Mutations in a minibinder against DinB

The target was the damage-inducible protein DinB from Hyphomicrobiales.

Target sequence: MSILLQKLYGYHAWANSDLFDKLGTLDQDQHKVELRTAVRLINHSYVVARIFAAHLTGGQHGYTSDNTDETPALDELSAAVTSSDQWYLDYLRGVSPEKLAEAIPFTFTDGDKGYMTREEMLTHVALHGGYHRGEVGRILWQLSVTPPWDTFAVYLHRSEPPRRQQGGKQSIRA

Starting binder sequence: MEELFRRFLGNPGAPERLYERAKERVRDGEVDISVYFKAHSLAIALKKGYPSARASLRRELSRNPSLAEIAREVLEEE

In silico complex, binder last:
Amino acid sequence: MSILLQKLYGYHAWANSDLFDKLGTLDQDQHKVELRTAVRLINHSYVVARIFAAHLTGGQHGYTSDNTDETPALDELSAAVTSSDQWYLDYLRGVSPEKLAEAIPFTFTDGDKGYMTREEMLTHVALHGGYHRGEVGRILWQLSVTPPWDTFAVYLHRSEPPRRQQGGKQSIRA
Amino acid sequence: MEELFRRFLGNPGAPERLYERAKERVRDGEVDISVYFKAHSLAIALKKGYPSARASLRRELSRNPSLAEIAREVLEEE
């Protein structure tokens, strides 16, 4: 069990949900192009998450590319991402430290070979998600819409408020 | 297919039973894991009342035979 990865994925799920809530406030007719671009970026992150879920478990995923030709509706994608994020949280509750350190050979969608530990795969999916959330945040800024304030440090202090008190404590030595 | 779709929507417990049954079928090696993810995504969308949820359900039941079969089983549990 990796406590850090569990917190990272708690953050990952929270940040995805927060971003979908923000995107849901946009007028789809007024911002159709920008919303489509944002949805395609998040859909790419989702597809990568499903691909690596298959690699983590030795299963099949069925993708021939790292995105789909079709662009889902925002609410369809929100449901799919929610399901995928829950799967990762469930997976992390059950996986042993020995399995996390195990290196797995796999094949990328373009046919190239890969070799990563499960914990590297899990870290990649979270970092990859953050990379593309940043791109969506840039789209929001260009529309004069403030992106969500949802970094990992913010998540830790909002989900575990006692951290603020620990940071304020000082050791008094007479 | 329209009959299955209408019966499914008329049964409030069906979405949860759909993905739970799909999960069992994946565990037993009878269906691909993608069937579970489709079922779970649909259940979330239906529970949330997303505007696209009904269209998505109709589409997936029409194009995913394994999901449609599991949906029929779930409805017959009554």
């Amino acid at each position: 069990m990796s406590i850090l990865l569990q917190k990272l994925y708690g953050y990952h799920a929270w940040a995805n949900s927060d971003l979908f809530d923000k995107l849901g406030t946009l007028d789809q007719d007024q911002h159709k192009v920008e919303l489509r671009t944002a949805v395609r970026l998040i859909n790419h992150s989702y597809v990568v998450a499903r691909i690596f879920a298959a690699h983590l478990t030795g299963g099949q995923h069925g993708y021939t590319s790292d995105n789909t030709d079709e662009t889902p509706a925002l609410d369809e994608l929100s449901a799919a991402v929610t399901s995928s994020d829950q799967w990762y949280l469930d997976y992390l509750r059950g996986v042993s430290p020995e399995k996390l350190a195990e290196a797995i050979p796999f094949t990328f969608t373009d046919g190239d070979k890969g070799y990563m530990t499960r914990e590297e795969m899990l870290t990649h999916v979270a970092l990859h998600g953050g990379y593309h959330r940043g791109e969506v945040g840039r789209i929001l800024w260009q529309l004069s819409v403030t992106p969500p304030w949802d970094t990992f440090a913010v998540y830790l202090h909002r989900s575990e408020p006692p951290r603020r008190q620990q940071g304020g404590k000082q050791s008094i030595r007479a | 297919m329209e009959e299955l779709f209408r019966r499914f929507l008329g049964n409030p417990g069906a979405p949860e039973r759909l993905y739970e049954r799909a999960k069992e079928r994946v565990r037993d090696g009878e269906v691909d894991i993608s069937v579970y993810f489709k079922a779970h995504s649909l259940a979330i969308a239906l529970k949330k009342g997303y505007p696209s949820a009904r269209a998505s359900l109709r589409r997936e039941l029409s194009r995913n035979p394994s999901l449609a079969e599991i949906a029929r089983e779930v409805l017959e549990e009554e």

All structures and effects on binding described here were computed, not measured.

1. The first mutant carried Y50I, in the binder's loop between helices 3 and 4, where the tyrosine had packed against target D75 and A79. It underperformed the starting design in silico, so that design remained the reference. The mutant could not be placed on the target with confidence. Isoleucine branches close to the backbone and may have fitted the loop poorly.

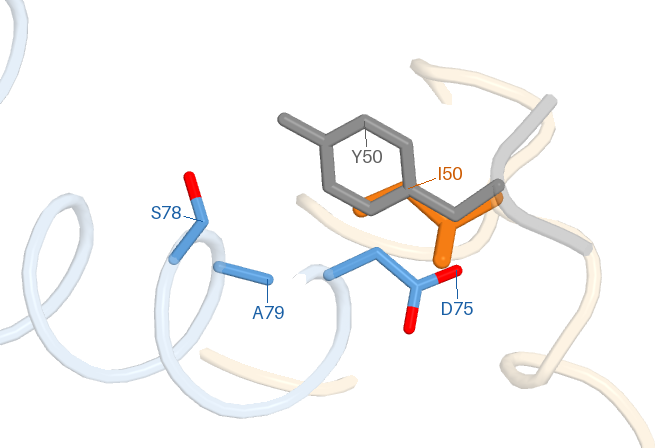
Binder mutation Y50I beside target D75, S78 and A79, with the old side chain gray, the new one orange and the target's residues blue. Dashes in these pictures mark polar contacts in a single prediction; the text counts only contacts that most of the models share.

2. P51T changed the next residue in the loop, a proline that only grazed target D75. The mutation was predicted to weaken binding and was dropped. Again, no reliable binding arrangement emerged. Proline restricts the backbone, so it may have mattered more for shaping the loop than for touching the target.

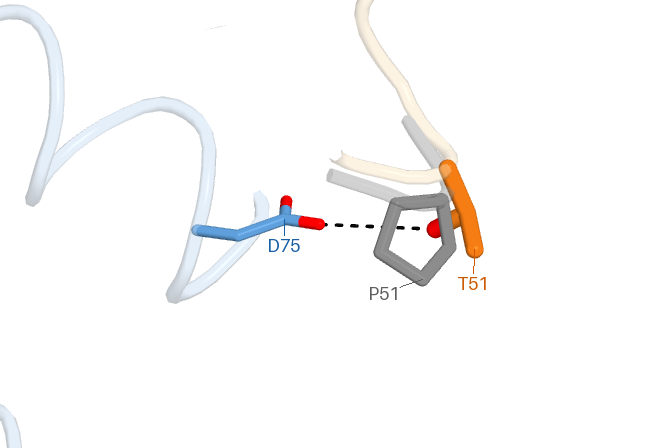
Binder mutation P51T near target D75.

3. Y50L put leucine in place of the tyrosine lying against target D75 and A79. Predicted binding was essentially unchanged, and the tyrosine stayed. Leucine still packed on D75 but no longer on A79, suggesting that neither the aromatic ring nor its contact with A79 was essential.

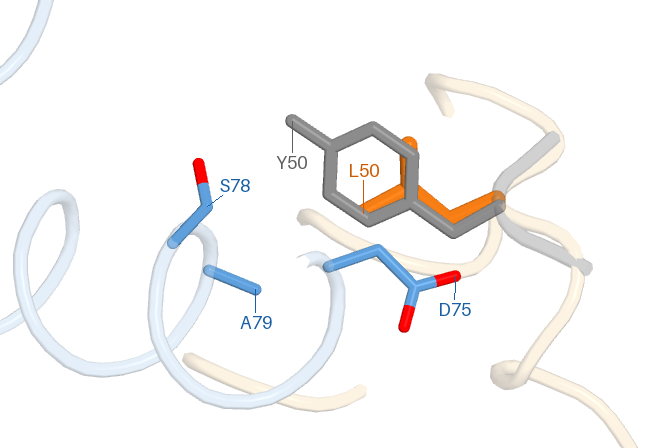
Binder mutation Y50L with target D75, S78 and A79.

4. In binder helix 3, I33L replaced an isoleucine that made only faint contact with target Q60 and W87. This mutant outperformed the reference by a wide margin in silico and became the new reference. Leucine packed against target A53 and W87. The two side chains are equally large and similarly hydrophobic, so shape was the likely difference: leucine branches one carbon farther out, which may have let it reach this nonpolar patch. It is also more at home in a helix.

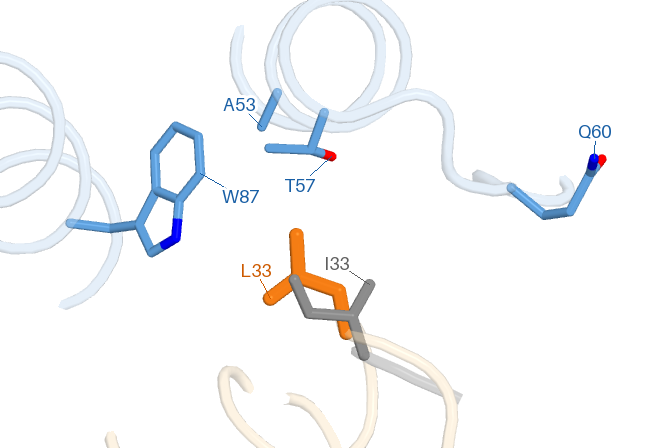
Binder mutation I33L among target A53, T57, Q60 and W87.

5. Y50H exchanged the loop tyrosine, still resting on target D75 and A79, for a smaller, more polar ring. The result was a large predicted loss, and the mutation was discarded. Yet histidine packed on the same residues and added a hydrogen bond to the backbone of D75. The contacts did not explain the loss, a reminder that an extra hydrogen bond need not improve a design.

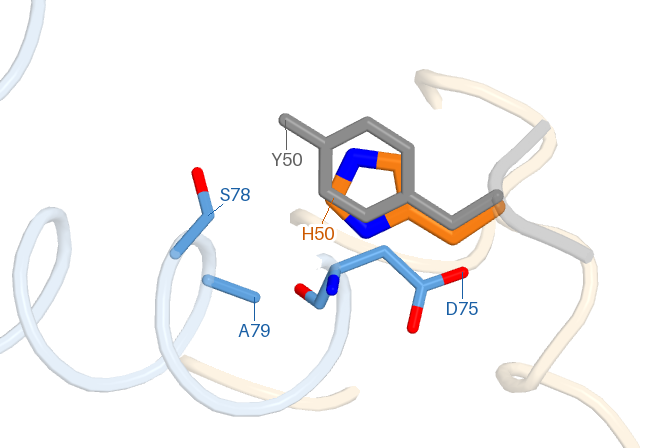
Binder mutation Y50H alongside target D75, S78 and A79.

6. I44L altered a helix 3 residue that packed against A79, T82 and S83 on a target helix. The mutant underperformed in silico, and I44 was retained. Leucine kept T82 and S83 but lost A79, probably because its shape covered this surface less completely. The swap that had helped at binder position 33 thus did not transfer to another site on the same helix.

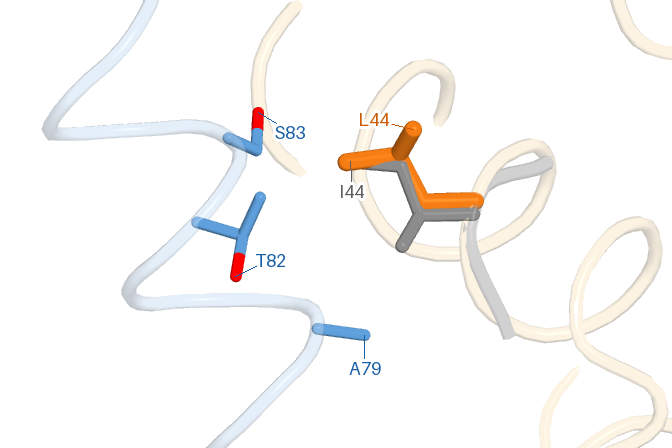
Binder mutation I44L facing target A79, T82 and S83.

7. S56F lay in binder helix 4. The serine had hydrogen-bonded to target E76 in the starting design but hardly touched it in the reference. The mutation was predicted to strengthen binding and joined I33L in the reference. Phenylalanine packed against E76. Although glutamate ends in a charge, its stem is nonpolar, and the ring may have covered surface there that serine was too short to reach.

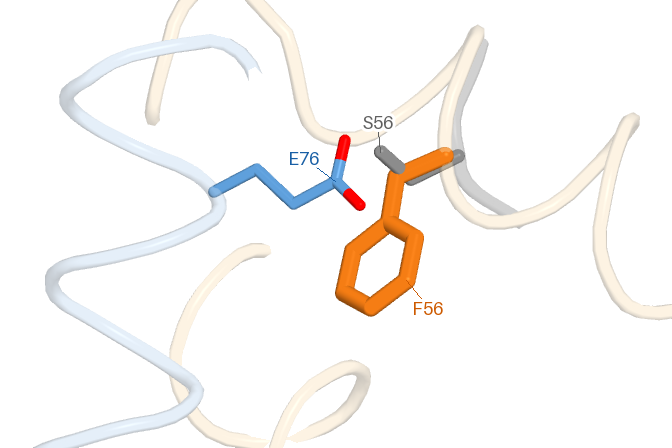
Binder mutation S56F next to target E76.

8. S52M replaced a serine at the start of binder helix 4 that hydrogen-bonded to target D75 through both its backbone and its side chain. A large predicted loss followed, so the serine stayed. The modelled complex was too uncertain to interpret. Methionine has no hydroxyl to offer the aspartate, and its bulk may also have kept the binder's backbone from approaching closely.

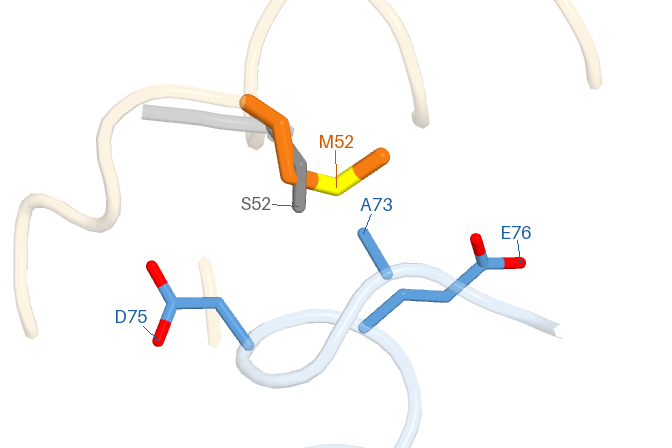
Binder mutation S52M with target A73, D75 and E76.

9. I44V shortened the isoleucine that lay across target A79, T82 and S83 by a single carbon. This was predicted to weaken binding sharply and was not kept. Valine reached A79 and T82 but not S83. Leucine and valine had each given up a different part of the patch, suggesting that spanning it took both the length and the branching of isoleucine.

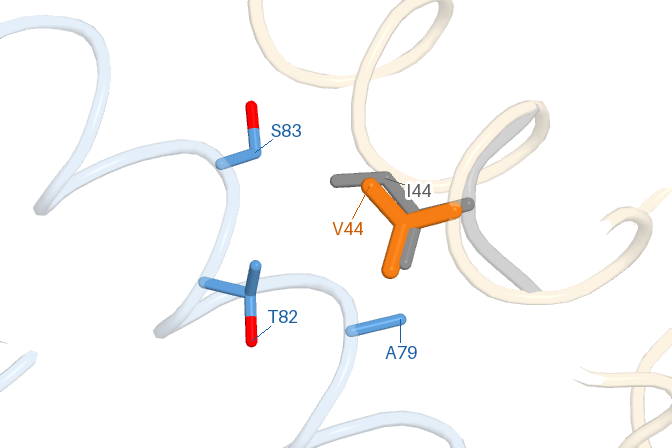
Binder mutation I44V opposite target A79, T82 and S83.

10. A45L enlarged a helix 3 alanine that just brushed target A79. The mutant performed about as well as the reference in silico and was not adopted. Leucine packed on A79, and binder F37 gained contact with target S83, but binder S41 lost its packing on target A80 and binder Y50 its packing on A79. The larger side chain seemed to redistribute contacts with no net benefit.

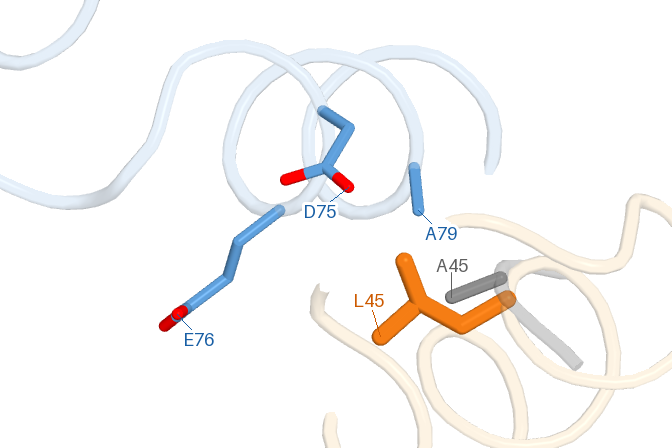
Binder mutation A45L near target D75, E76 and A79.

11. F37D put a short acidic side chain into helix 3, where phenylalanine had packed against target R50, A53, S84 and W87. It brought a large predicted gain and entered the reference alongside I33L and S56F. Aspartate packed on R50 and formed a salt bridge with it. The ring's other contacts disappeared, as did the packing of binder L33 on W87. Pairing the arginine with an opposite charge was apparently worth more than all the packing surrendered.

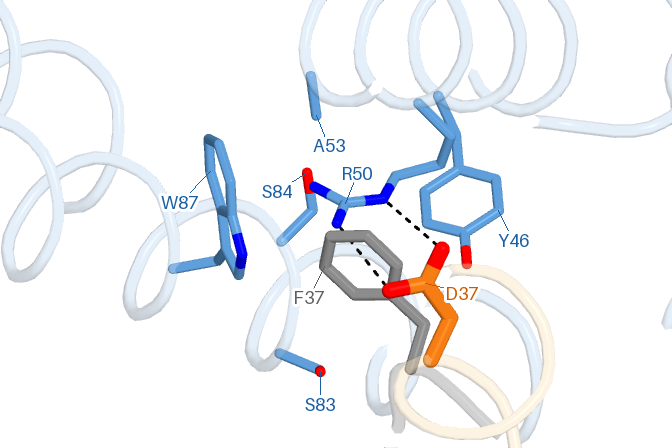
Binder mutation F37D amid target Y46, R50, A53, S83, S84 and W87.

12. S34A removed the hydroxyl from a helix 3 serine that scarcely touched target H61. There was no appreciable predicted change, and the reference stood. Alanine made equally little contact with H61, as might be expected of a position on the rim of the interface.

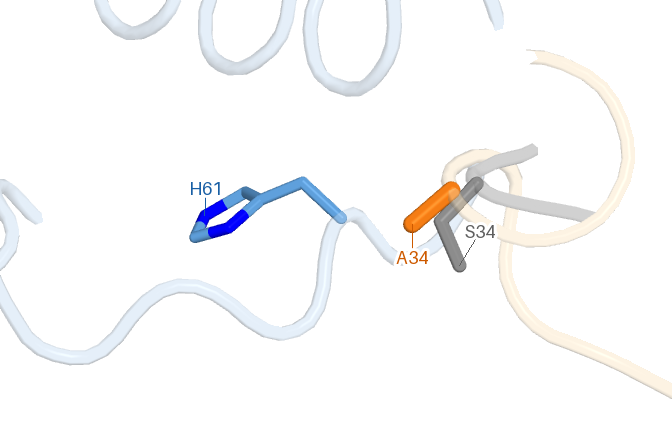
Binder mutation S34A beside target H61.

13. L33V shortened the binder leucine, which by now packed on target A53 and shared a backbone-to-backbone hydrogen bond with target Q60. In silico, the mutant badly underperformed the reference, so leucine was kept. Valine only skimmed Q60, and binder D37 also lost its packing on target R50. Like the original isoleucine, valine branches next to the backbone and did not pack on A53. Leucine's reach may therefore have helped to seat this whole end of the helix.

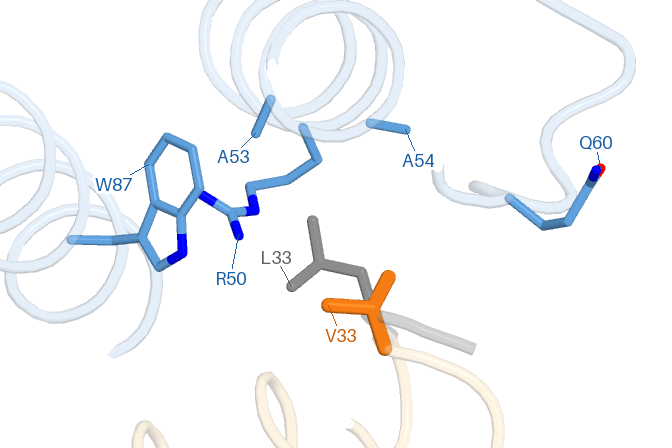
Binder mutation L33V with target R50, A53, A54, Q60 and W87.

14. D32Q, in the binder loop before helix 3, replaced an aspartate in marginal contact with target Q60. Predicted binding stayed about level, and the mutation was not carried forward. The longer, neutral glutamine came near target Q60, H61 and G62 without engaging any of them firmly. The charge at this position appeared to matter little.

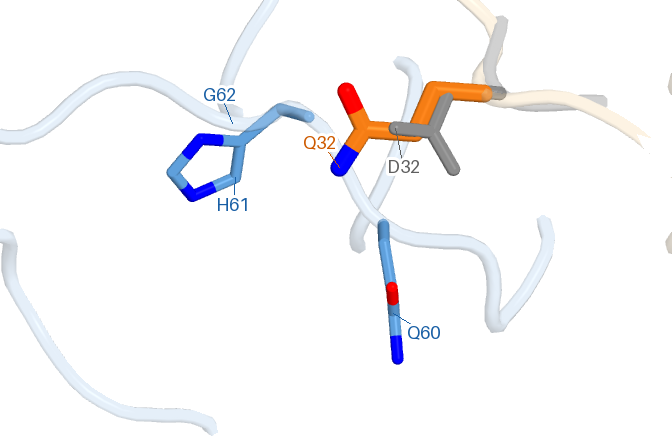
Binder mutation D32Q near target Q60, H61 and G62.

15. Y50M placed a flexible, unbranched side chain where the binder's tyrosine packed against target D75 and A79. The mutant was on a par with the reference in silico, and tyrosine remained. Methionine preserved both contacts, presumably by adapting to the same surface. Elsewhere, binder D32 gained packing on target Q60 and binder L33 on target A54, with no evident benefit.

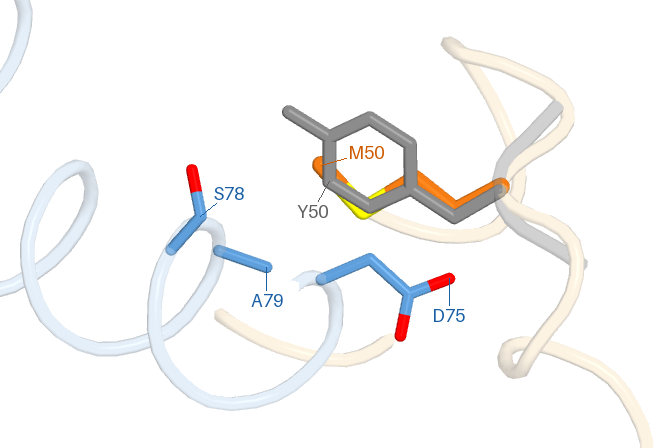
Binder mutation Y50M against target D75, S78 and A79.

16. Y50N substituted a small polar amide for that same tyrosine over target D75 and A79. This was predicted to be roughly neutral, and the reference was unchanged. Asparagine packed on D75 and hydrogen-bonded to its backbone but lost A79. Histidine had made a similar bond in an earlier reference, so neither that bond nor polarity alone could readily account for histidine's large predicted loss.

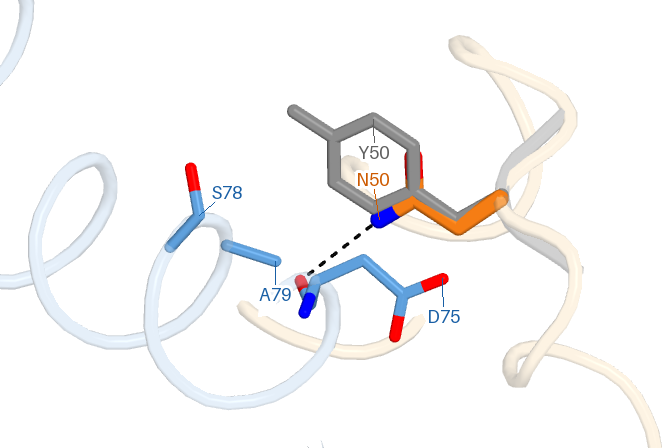
Binder mutation Y50N beside target D75, S78 and A79.

17. S41L introduced a bulky hydrophobic side chain in helix 3, where serine had packed against target A80. It was predicted to weaken binding greatly and was set aside. No dependable model of the complex resulted. Serine against alanine implied a close approach of the two helices, which probably left no room for leucine.

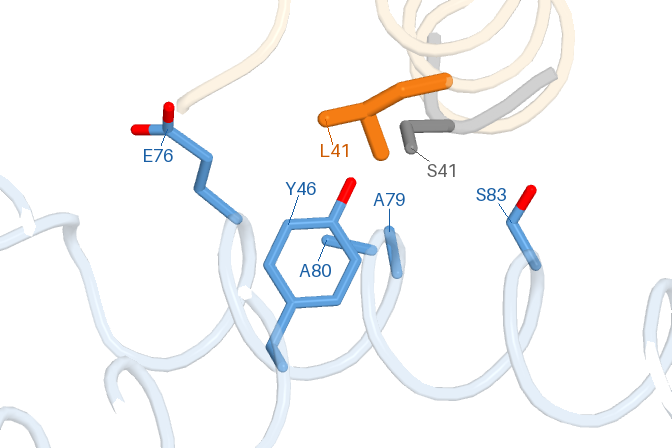
Binder mutation S41L with target Y46, E76, A79, A80 and S83.

The best design was the reference established by mutant 11, carrying I33L, F37D and S56F. It far outperformed the starting design in silico, and its interface was predicted with confidence.

Final binder sequence: MEELFRRFLGNPGAPERLYERAKERVRDGEVDLSVYDKAHSLAIALKKGYPSARAFLRRELSRNPSLAEIAREVLEEE

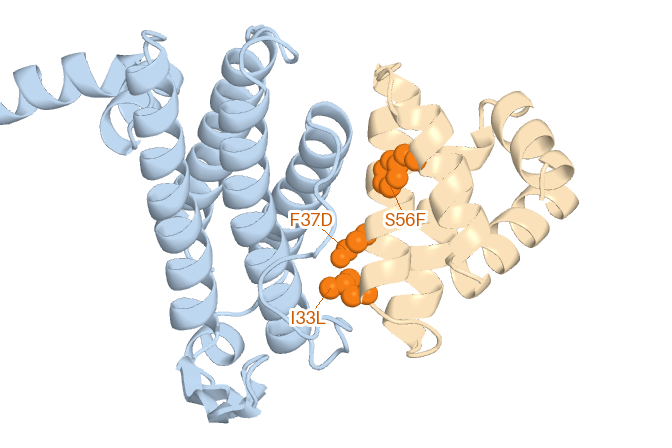
The final complex, with the target pale blue, the binder pale orange and the side chains that differ from the start as orange spheres.

Along binder helix 3, the predictions favor side chains closely matched to the target's shape and charge: leucine at 33 to reach target A53, aspartate at 37 to pair with target R50, a small residue such as serine at 41 against target A80, and isoleucine at 44 across target A79, T82 and S83. On helix 4, they favor serine at 52 to hydrogen-bond with target D75 and phenylalanine at 56 to pack on target E76.

Other contacts in the final model were never tested by mutation. Binder Y36 packed on target W87, binder H40 hydrogen-bonded to target S83 and packed on S83 and Q86, and binder R59 and R63 formed salt bridges with target E76 and E70, respectively.

The predictions leave some freedom at binder positions 32, 34 and 45, and at 50, where leucine, methionine and asparagine each did about as well as tyrosine. They argue against bulky replacements at 41 and 52, isoleucine or valine at 33, leucine or valine at 44, isoleucine or histidine at 50, and threonine in place of the proline at 51.